The target was a histidine kinase/HSP90-like ATPase domain-containing protein from Alphaproteobacteria, and the sequence used may be just one domain of it. The binder was a 69-residue minibinder.

Target sequence: MMAELDVKGTMHGFQDANVLISYSGYISDQTLEGISQGIKDIFESGPTKTRKSRKVFSVFVESAQNIIFYSGRRMAIEGTRDGAGYGAIFIQTTGEDAFSVLSSTIVLADKKDDFEGRLNSLMAMSDEDIDAAYEEQLMNQITGSEKGAGLGLFEIRRQVKTLSFEFEPDGEDFMLVMRADI

Starting binder: MKIVEERGDLRLTIYIFPDDDSDKYYLMFRLTRISTGEELFSGYFTFPTEEDAEKAAEYILEYFRRFYR

The two are predicted to dock like this:
């Protein structure tokens, strides 16, 4: 039996929360590629093509890539290395020319403490420390020492006014919710 | 407007709605597995015009047709 979508109720909920874009489910590089042009057009078609518009889109893409790479709830996709990761991303307006990118993903119970420690370290870094850590992580990826890990989080942290997170219980695992204010 | 397209055990549903008070249009889409009812992914977008929403629907349809059959 297929669940019936309450389209009108869902639309009103997004409008009430000032949501411009949501994107959720099993997210993959293919899924992101397939709809990313439409998302880009929304943020680049307004009368105010600014650094803020590009920043919002960049944070959105990095957030999606973090879900693809890190989600603990996964679906295999034939012909892909990473498959799809389960999560959600929302873009809200929070004022005149102010935006928040919210993302959520699943973090397995046995990975939660390590991931939380990494996030706490990221939040505690100064701007100079972030730049240094970003360069170090980039060099590790170039040398093949550590592929795909953590770079998106540093990129987000560098671009936003505030970045915060919380873990919410989700069965035996956790939902990580991150908020990036722009 | 509602568009439904099925490929094998997958159903893509796209909704396009006008805003009551402005020229904006909204697009919602959902990809579901027919046999289980499981939602694989979904999205919600706002567009400044109907033409933009229709273009986005075309991109989503083309992606579905290309990658799921």
């Amino acid at each position: 039996m297929m669940a019936e979508l309450d389209v009108k109720g869902t639309m009103h909920g997004f409008q009430d929360a000032n949501v411009l874009i949501s994107y959720s489910g099993y997210i993959s590089d293919q899924t992101l590629e397939g709809i990313s042009q439409g998302i880009k057009d929304i943020f680049e078609s307004g009368p105010t093509k600014t650094r803020k518009s590009r920043k919002v889109f960049s944070v959105f893409v990095e957030s999606a890539q973090n879900i693809i790479f890190y989600s603990g709830r996964r679906m295999a996709i034939e012909g892909t290395r990473d498959g799809a990761g389960y999560g959600a991303i929302f873009i809200q307006t929070t004022g005149e020319d102010a935006f928040s990118v919210l993302s959520s993903t699943i973090v397995l119970a046995d990975k939660k403490d390590d991931f939380e420690g990494r996030l706490n370290s990221l939040m505690a870094m100064s701007d100079e420390d972030i730049d240094a850590a970003y360069e170090e992580q980039l060099m590790n990826q170039i040398t093949g020492s550590e592929k795909g890990a953590g770079l998106g989080l540093f990129e987000i942290r560098r671009q936003v006014k505030t970045l915060s997170f919380e873990f919410e219980p989700d069965g035996e695992d956790f939902m990580l919710v991150m908020r990036a204010d722009i | 407007m509602k568009i439904v397209e099925e490929r094998g055990d997958l159903r893509l549903t796209i909704y396009i709605f006008p805003d009551d008070d402005s020229d904006k249009y909204y697009l919602m889409f959902r990809l579901t597995r027919i046999s289980t009812g499981e939602e694989l992914f979904s999205g919600y977008f706002t567009f400044p015009t109907e033409e933009d929403a229709e273009k986005a629907a075309e991109y989503i349809l083309e992606y579905f047709r290309r990658f799921y059959r």

The site centred on the target strand running from L20 to S24, with a helix on each side: one carrying V7, M11 and Q15, the other spanning Q30 to I42. The binder's fourth strand paired with this strand, its sheet covered the first of those helices, and its own helix lay along the second. All structures and outcomes here were computed rather than measured, so experiments might show different effects on binding. Each candidate was made from, and compared with, the best design so far.

## Candidate 1: A56Q

A56, in the binder's helix, had no steady contact with the target. Changing it to glutamine increased predicted affinity. Q56 hydrogen-bonded to the backbone of target G34 and G38. Glycines leave a helix backbone exposed, which probably suited a long polar side chain able to reach it. The edit was kept.

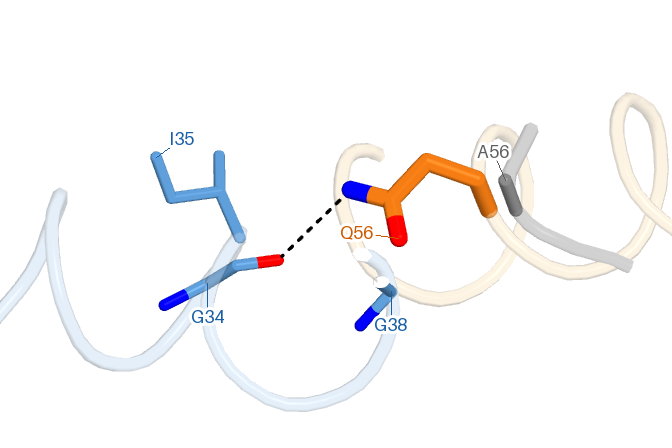
A56Q near target G34, I35 and G38, with the old side chain in gray, the new one in orange and target residues in blue. Throughout, dashed lines are the polar contacts of just the one model drawn; the description keeps to bonds found in a majority of the models.

## Candidate 2: Y15F/F45L

Binder Y15, on the second strand, rested against target V7, and F45, on the fourth, against target I21 and I35. Predicted affinity hardly moved, and the pair was not adopted. F15 still met V7, L45 shifted to target Y23 and I42, and binder M28 picked up V7. One set of hydrophobic contacts seemed to have been traded for a comparable one.

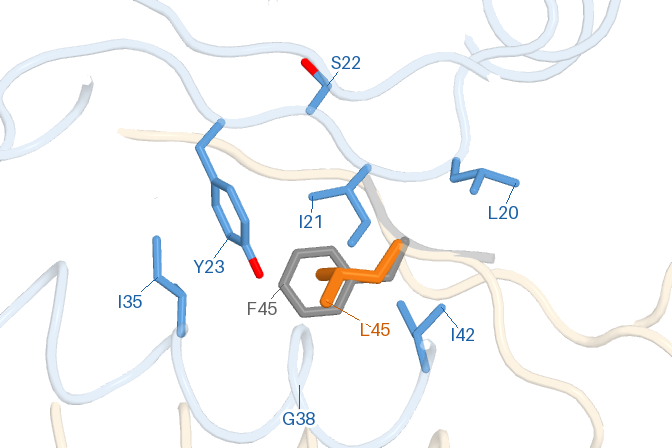
F45L among target L20 to Y23, I35, G38 and I42.

## Candidate 3: S42T

S42, on the binder's fourth strand, hydrogen-bonded to target S24 through both backbone and side chain. With threonine there, the design was predicted to bind worse, so serine stayed. The backbone pairing survived but the side-chain bond did not, perhaps because the added methyl group turned the hydroxyl away.

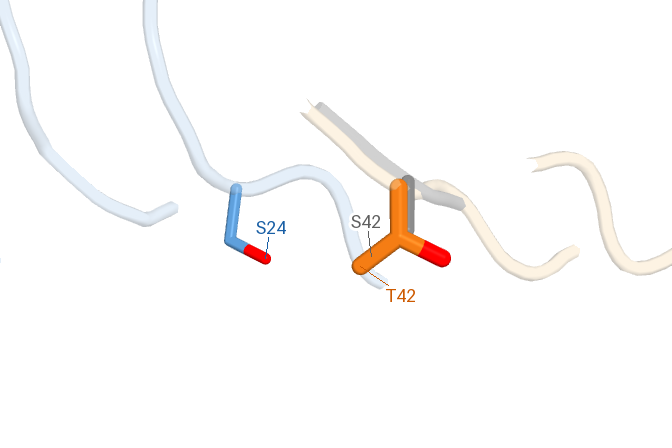
S42T opposite target S24.

## Candidate 4: Y59F/Y63A

On the binder's helix, Y59 lay against target Q37 and Y63 against target G34. Together the edits were expected to hurt, and they were dropped. F59 held on to Q37 and binder F45 gained target I42, but A63 only grazed G34. Alanine may have been too short to engage the target helix, though it was not tried alone.

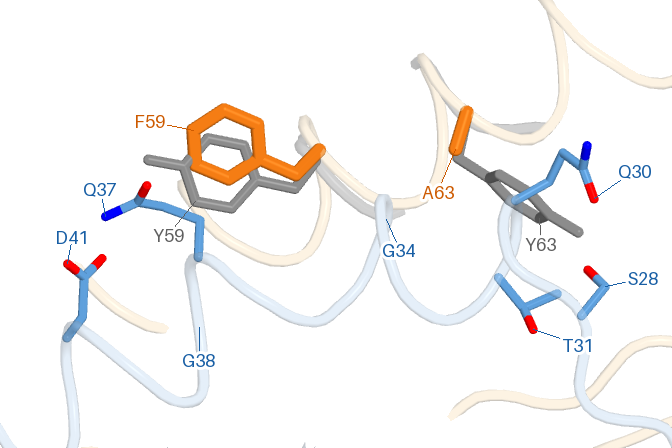
Y59F/Y63A along target Q30, T31, G34, Q37 and their neighbours.

## Candidate 5: D19N/F41Y

Binder D19, in a loop, hydrogen-bonded to target Q15, while F41, on the fourth strand, covered target G25 and T31. Predicted affinity fell sharply and the candidate was discarded. It could not be placed reliably on the target, leaving no new contacts to read. The extra hydroxyl at 41 may have been crowded, but the loss of charge at 19 could also have mattered.

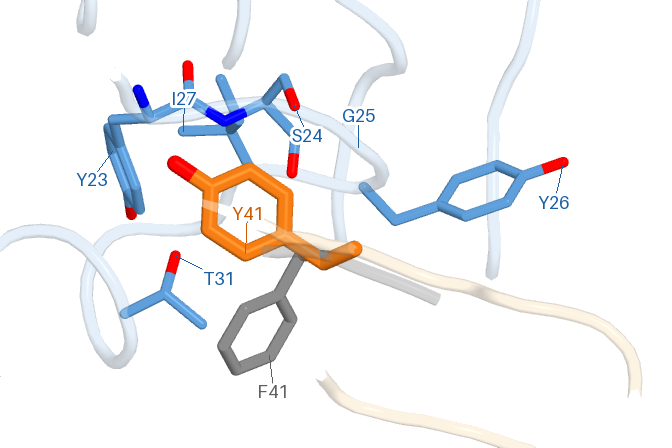
F41Y, overlaid on the earlier design's pose, near target Y23 to I27 and T31.

## Candidate 6: F29M/Q56F/I60K

Binder F29, on the third strand, brushed target I35. In the binder's helix, Q56 bonded to the backbone of target G34 and G38, and I60 lightly touched G34. The triple was predicted to bind far worse and was rejected. No dependable complex emerged. Phenylalanine cannot make glutamine's hydrogen bonds, and lysine put a charge at a formerly hydrophobic position, so more than one cause was plausible.

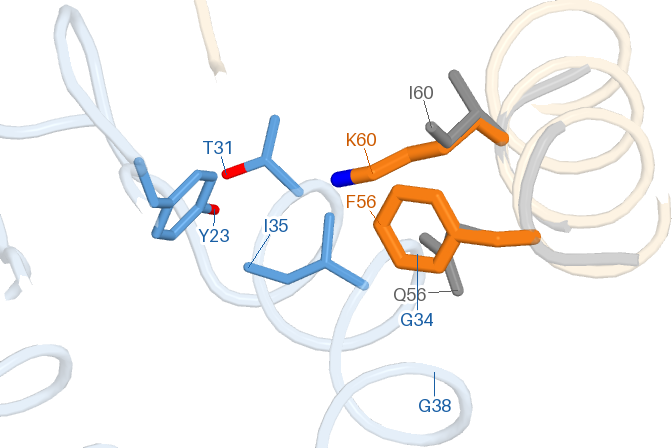
Q56F/I60K, superimposed on the earlier pose, facing target Y23, T31, G34, I35 and G38.

## Candidate 7: F41N/F67Y

Binder F41 sat on target G25 and T31, and F67, near the end of the binder's helix, on target Q30. This pair was predicted to be helpful and was carried forward. N41 stayed on G25 and hydrogen-bonded to the backbone of target Y26, while Y67 kept Q30 and bonded to target E33. Binder M28 and L40 also gained target V7 and M75, respectively. Either new polar group could have contributed by finding a partner.

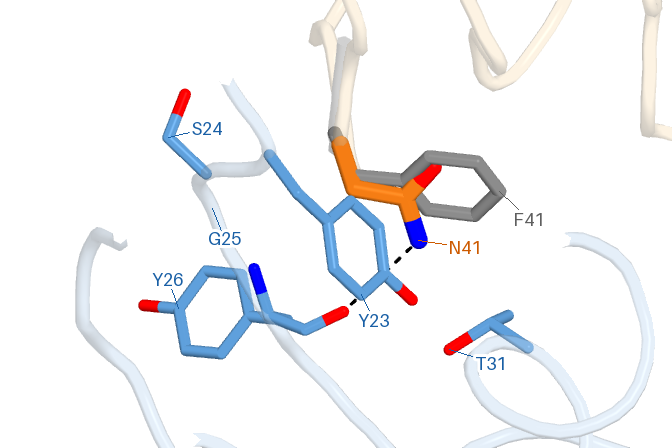
F41N beside target Y23 to Y26 and T31.

## Candidate 8: D19E/F45Q

Binder D19 bonded to target Q15, and F45 nestled among target I21, I35 and I39. Predicted affinity decreased steeply, so neither edit was retained. The binding mode became uncertain. A polar amide among isoleucines was the likelier problem, since hydrophobic leucine had been tolerated at 45, but the longer acid at 19 could not be cleared.

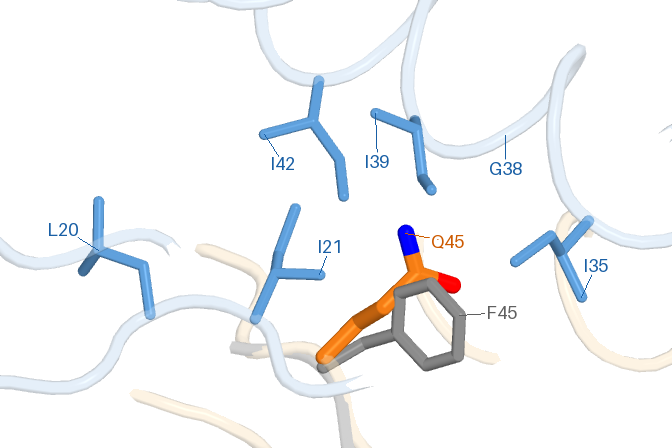
F45Q, placed in the earlier pose, among target I21, I35, I39 and nearby residues.

## Candidate 9: S42N/Y44I/F47P

All these edits fell on the binder's fourth strand. S42 paired with target S24, Y44 paired with target S22 and contacted M11, F14, V19 and L20, and F47 touched target I42. The set was predicted to be very harmful and was abandoned. No convincing arrangement was found. Isoleucine probably could not fill the tyrosine's space, and proline, which lacks a backbone NH, may have distorted the strand.

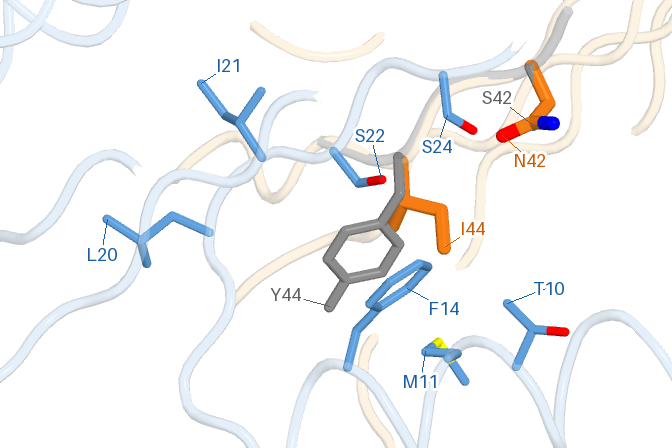
Y44I/S42N, overlaid on the earlier pose, near target M11, F14, L20, S22 and S24.

## Candidate 10: M28L/Y59F

M28, on the binder's third strand, touched target V7 and T10, and binder Y59 touched target Q37. The edits were predicted to be harmless but brought no gain, and were left out. L28 moved to target M11, F59 stayed on Q37, and binder K55 formed a salt bridge with target D41. Similar hydrophobic side chains apparently served about equally well.

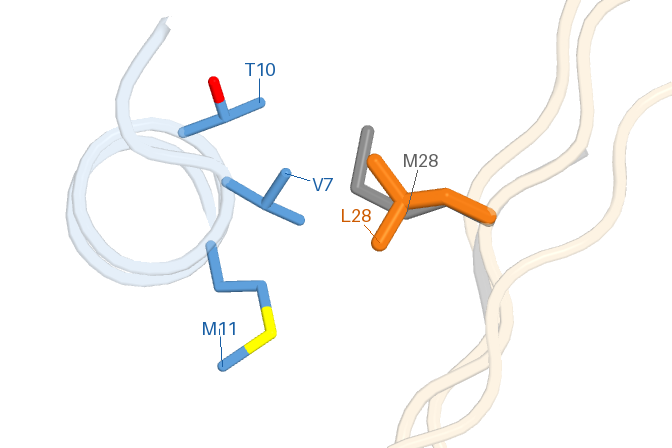
M28L against target V7, T10 and M11.

## Candidate 11: Y26R/F29Y/S42T

On the binder's third strand, Y26 contacted target M11, and F29 target Y23 and I35. Binder S42 paired with target S24. This candidate was predicted to bind much worse and went no further. Its position on the target was unresolved. S42T had already been unfavourable alone, and adding charge or polarity to hydrophobic contacts may have compounded that.

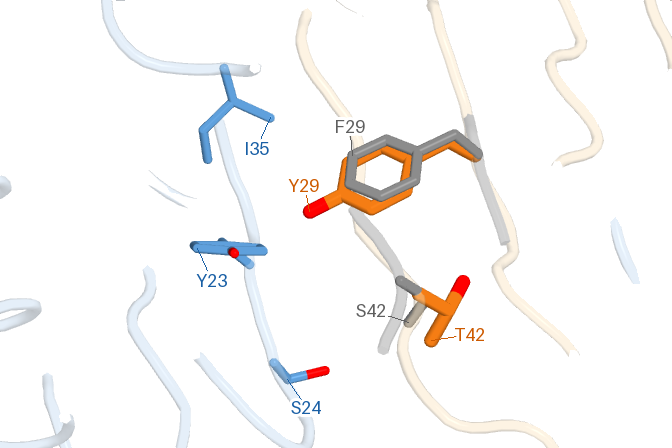
F29Y/S42T, modelled in the earlier pose, near target Y23, S24 and I35.

## Candidate 12: Y26Q/T46S

Binder Y26 leaned on target M11, while T46, on the fourth strand, lay against target L20 and hydrogen-bonded to its backbone. A large drop in predicted affinity ruled the pair out. No trustworthy pose remained. Serine can preserve both the backbone pairing and the hydroxyl, so the loss of the ring over M11 was the stronger suspect, though unproven.

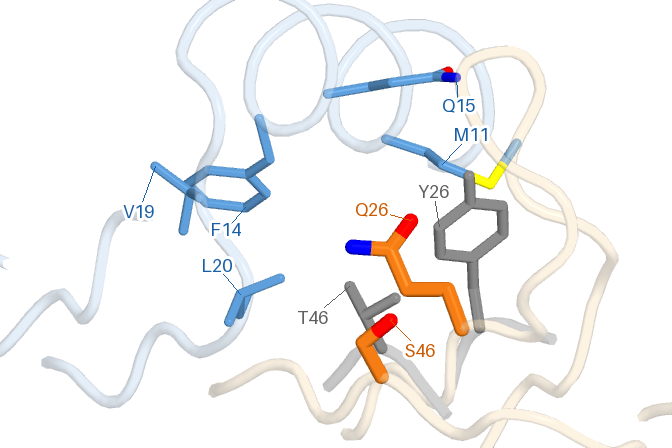
T46S/Y26Q, superimposed on the earlier pose, near target M11, F14, Q15, V19 and L20.

## Candidate 13: S42I/Y44Q

Binder S42 and Y44 paired with target S24 and S22, and the Y44 ring met target M11, F14, V19 and L20. Replacing both was expected to hurt badly, and the originals stayed. Again the complex could not be modelled with confidence. Isoleucine may have been too bulky opposite S24, and glutamine was probably a poor match for the hydrophobic pocket.

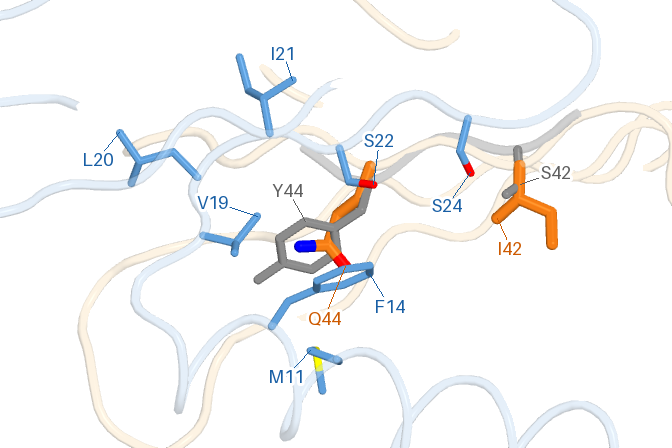
Y44Q/S42I, laid onto the earlier pose, beside target M11, F14, V19 to S22 and S24.

## Candidate 14: T32Y/N41L/T46A

T32, on the binder's third strand, had no lasting target contact. Binder N41 touched target G25 and bonded to the target's Y26 backbone, and binder T46 bonded to and rested on target L20. Predicted affinity increased, and all the edits were adopted.

Y32 reached target M2, L41 met target Y23 and G25, and A46 kept the backbone pairing and packing with L20. Binder L40, F47 and P48 gained target Y26, D41 and I42, respectively, while binder F29 lost I35 and F45 lost I39. Added packing may have outweighed the side-chain hydrogen bonds given up at 41 and 46.

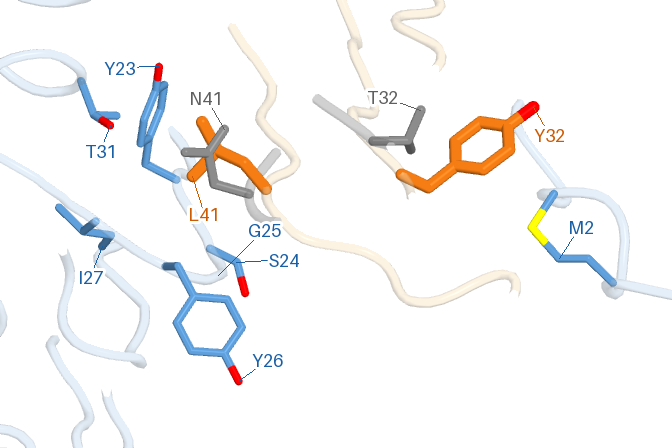
N41L/T32Y near target M2, Y23 to I27 and T31.

## Candidate 15: Y32F/Y63I

Binder Y32 touched target M2, and Y63 now lay on target Q30 and T31. The candidate was predicted to bind about as well as the best design so far and did not replace it. F32 kept M2, and I63 shifted to target E33 and G34. Binder F29 regained target I35, R66 formed a salt bridge with E33, and Y67 hydrogen-bonded to E33. The contacts did not explain why these additions brought no gain.

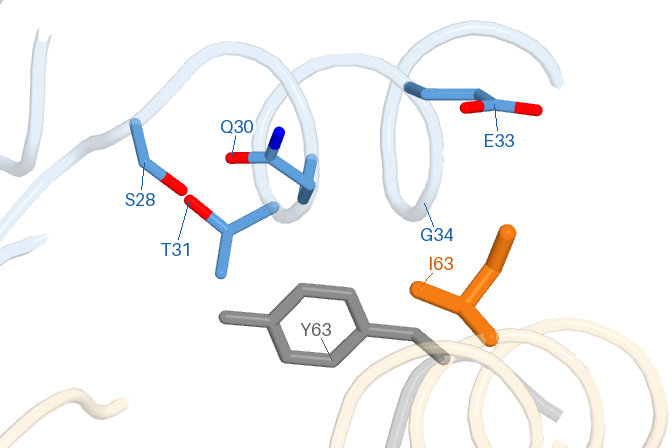
Y63I beside target S28, Q30, T31, E33 and G34.

## Candidate 16: K55R/Y63E

In the binder's helix, K55 formed a salt bridge with target D41, and Y63 covered target Q30 and T31. The pair was expected to help and joined the design. R55 kept the bridge and also lay against target Q37, while binder R66 paired with target E33. E63 made only glancing contact with Q30. Arginine's broader end group may have helped, but the edits were not separated.

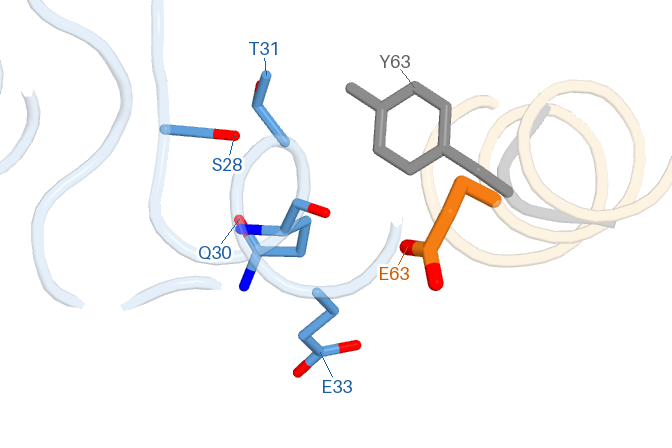
Y63E near target S28, Q30, T31 and E33.

## Candidate 17: L41S/F47L

Binder L41 contacted target Y23 and G25, and F47 spanned target G38, D41 and I42. With both made smaller, the design was predicted to bind better, and the edits were kept. S41 retained only Y23, and L47 only I42. Binder Y59 gained target E33 and G34, and E63 hydrogen-bonded to target S28, while binder D19 lost Q15 and F45 lost Y23 and I42. Less bulk may have let the binder's helix settle more favourably.

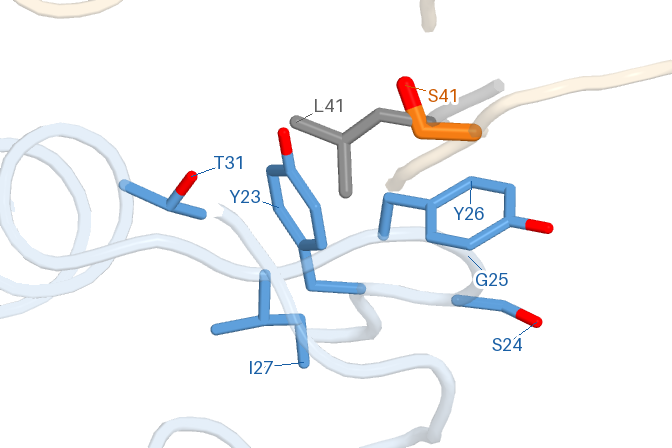
L41S beside target Y23 to I27 and T31.

## Candidate 18: M28L

Binder M28 now touched target V7, T10 and M11. Leucine left predicted affinity essentially unchanged, so methionine stayed. L28 kept V7 and T10 and exchanged M11 for target F14, suggesting that this patch accepted either medium-sized hydrophobic side chain.

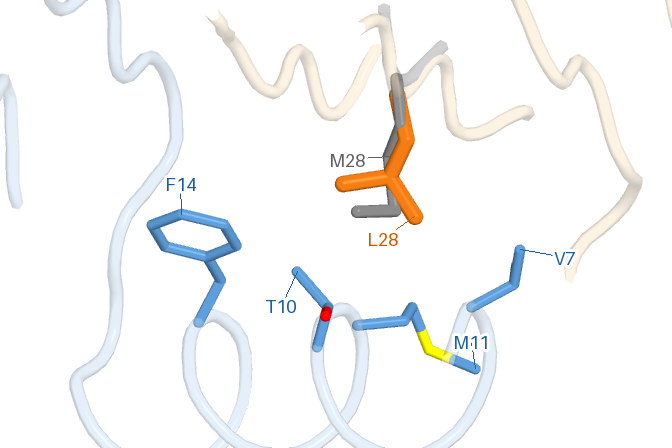
M28L among target V7, T10, M11 and F14.

## The resulting design

Candidate 17 was the best overall. It carried T32Y/F41S/T46A/F47L/K55R/A56Q/Y63E/F67Y, had a confidently modelled interface, and was predicted to bind far better than the start.

Final binder: MKIVEERGDLRLTIYIFPDDDSDKYYLMFRLYRISTGEELSSGYFALPTEEDAERQAEYILEEFRRYYR

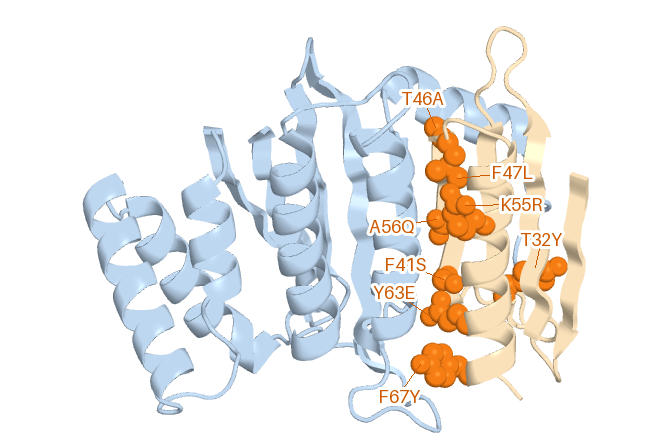
The final complex, with the target in pale blue, the binder in pale orange and side chains that differ from the start as orange spheres.

## What the target wants

The predictions favoured an intact strand pairing, with binder 40, 42, 44 and 46 opposite target Y26, S24, S22 and L20. Serine was preferred at 42, while alanine sufficed at 46. Around that strand they favoured hydrophobic cover: Y44 in the pocket of target M11, F14, V19 and L20, Y26 over M11, methionine or leucine at 28, and phenylalanine or leucine at 45 and 47, facing the target's isoleucines. Position 41 accepted side chains smaller than phenylalanine, polar or not.

Along the target's Q30 to I42 helix, the predictions favoured long side chains with polar ends. Q56, bonding to the exposed glycine backbone, was the only gain shown by an edit made alone. Binder R55 paired with target D41, E63 with S28 and T31, and Y67 rested on Q30, though each arrived with another edit.

The changes to avoid were larger side chains at 42 and, less certainly because they were only tried in combination, losing the ring at 26 or 44, a polar residue at 45, proline at 47, tyrosine at 41, alanine at 63, and phenylalanine in place of Q56.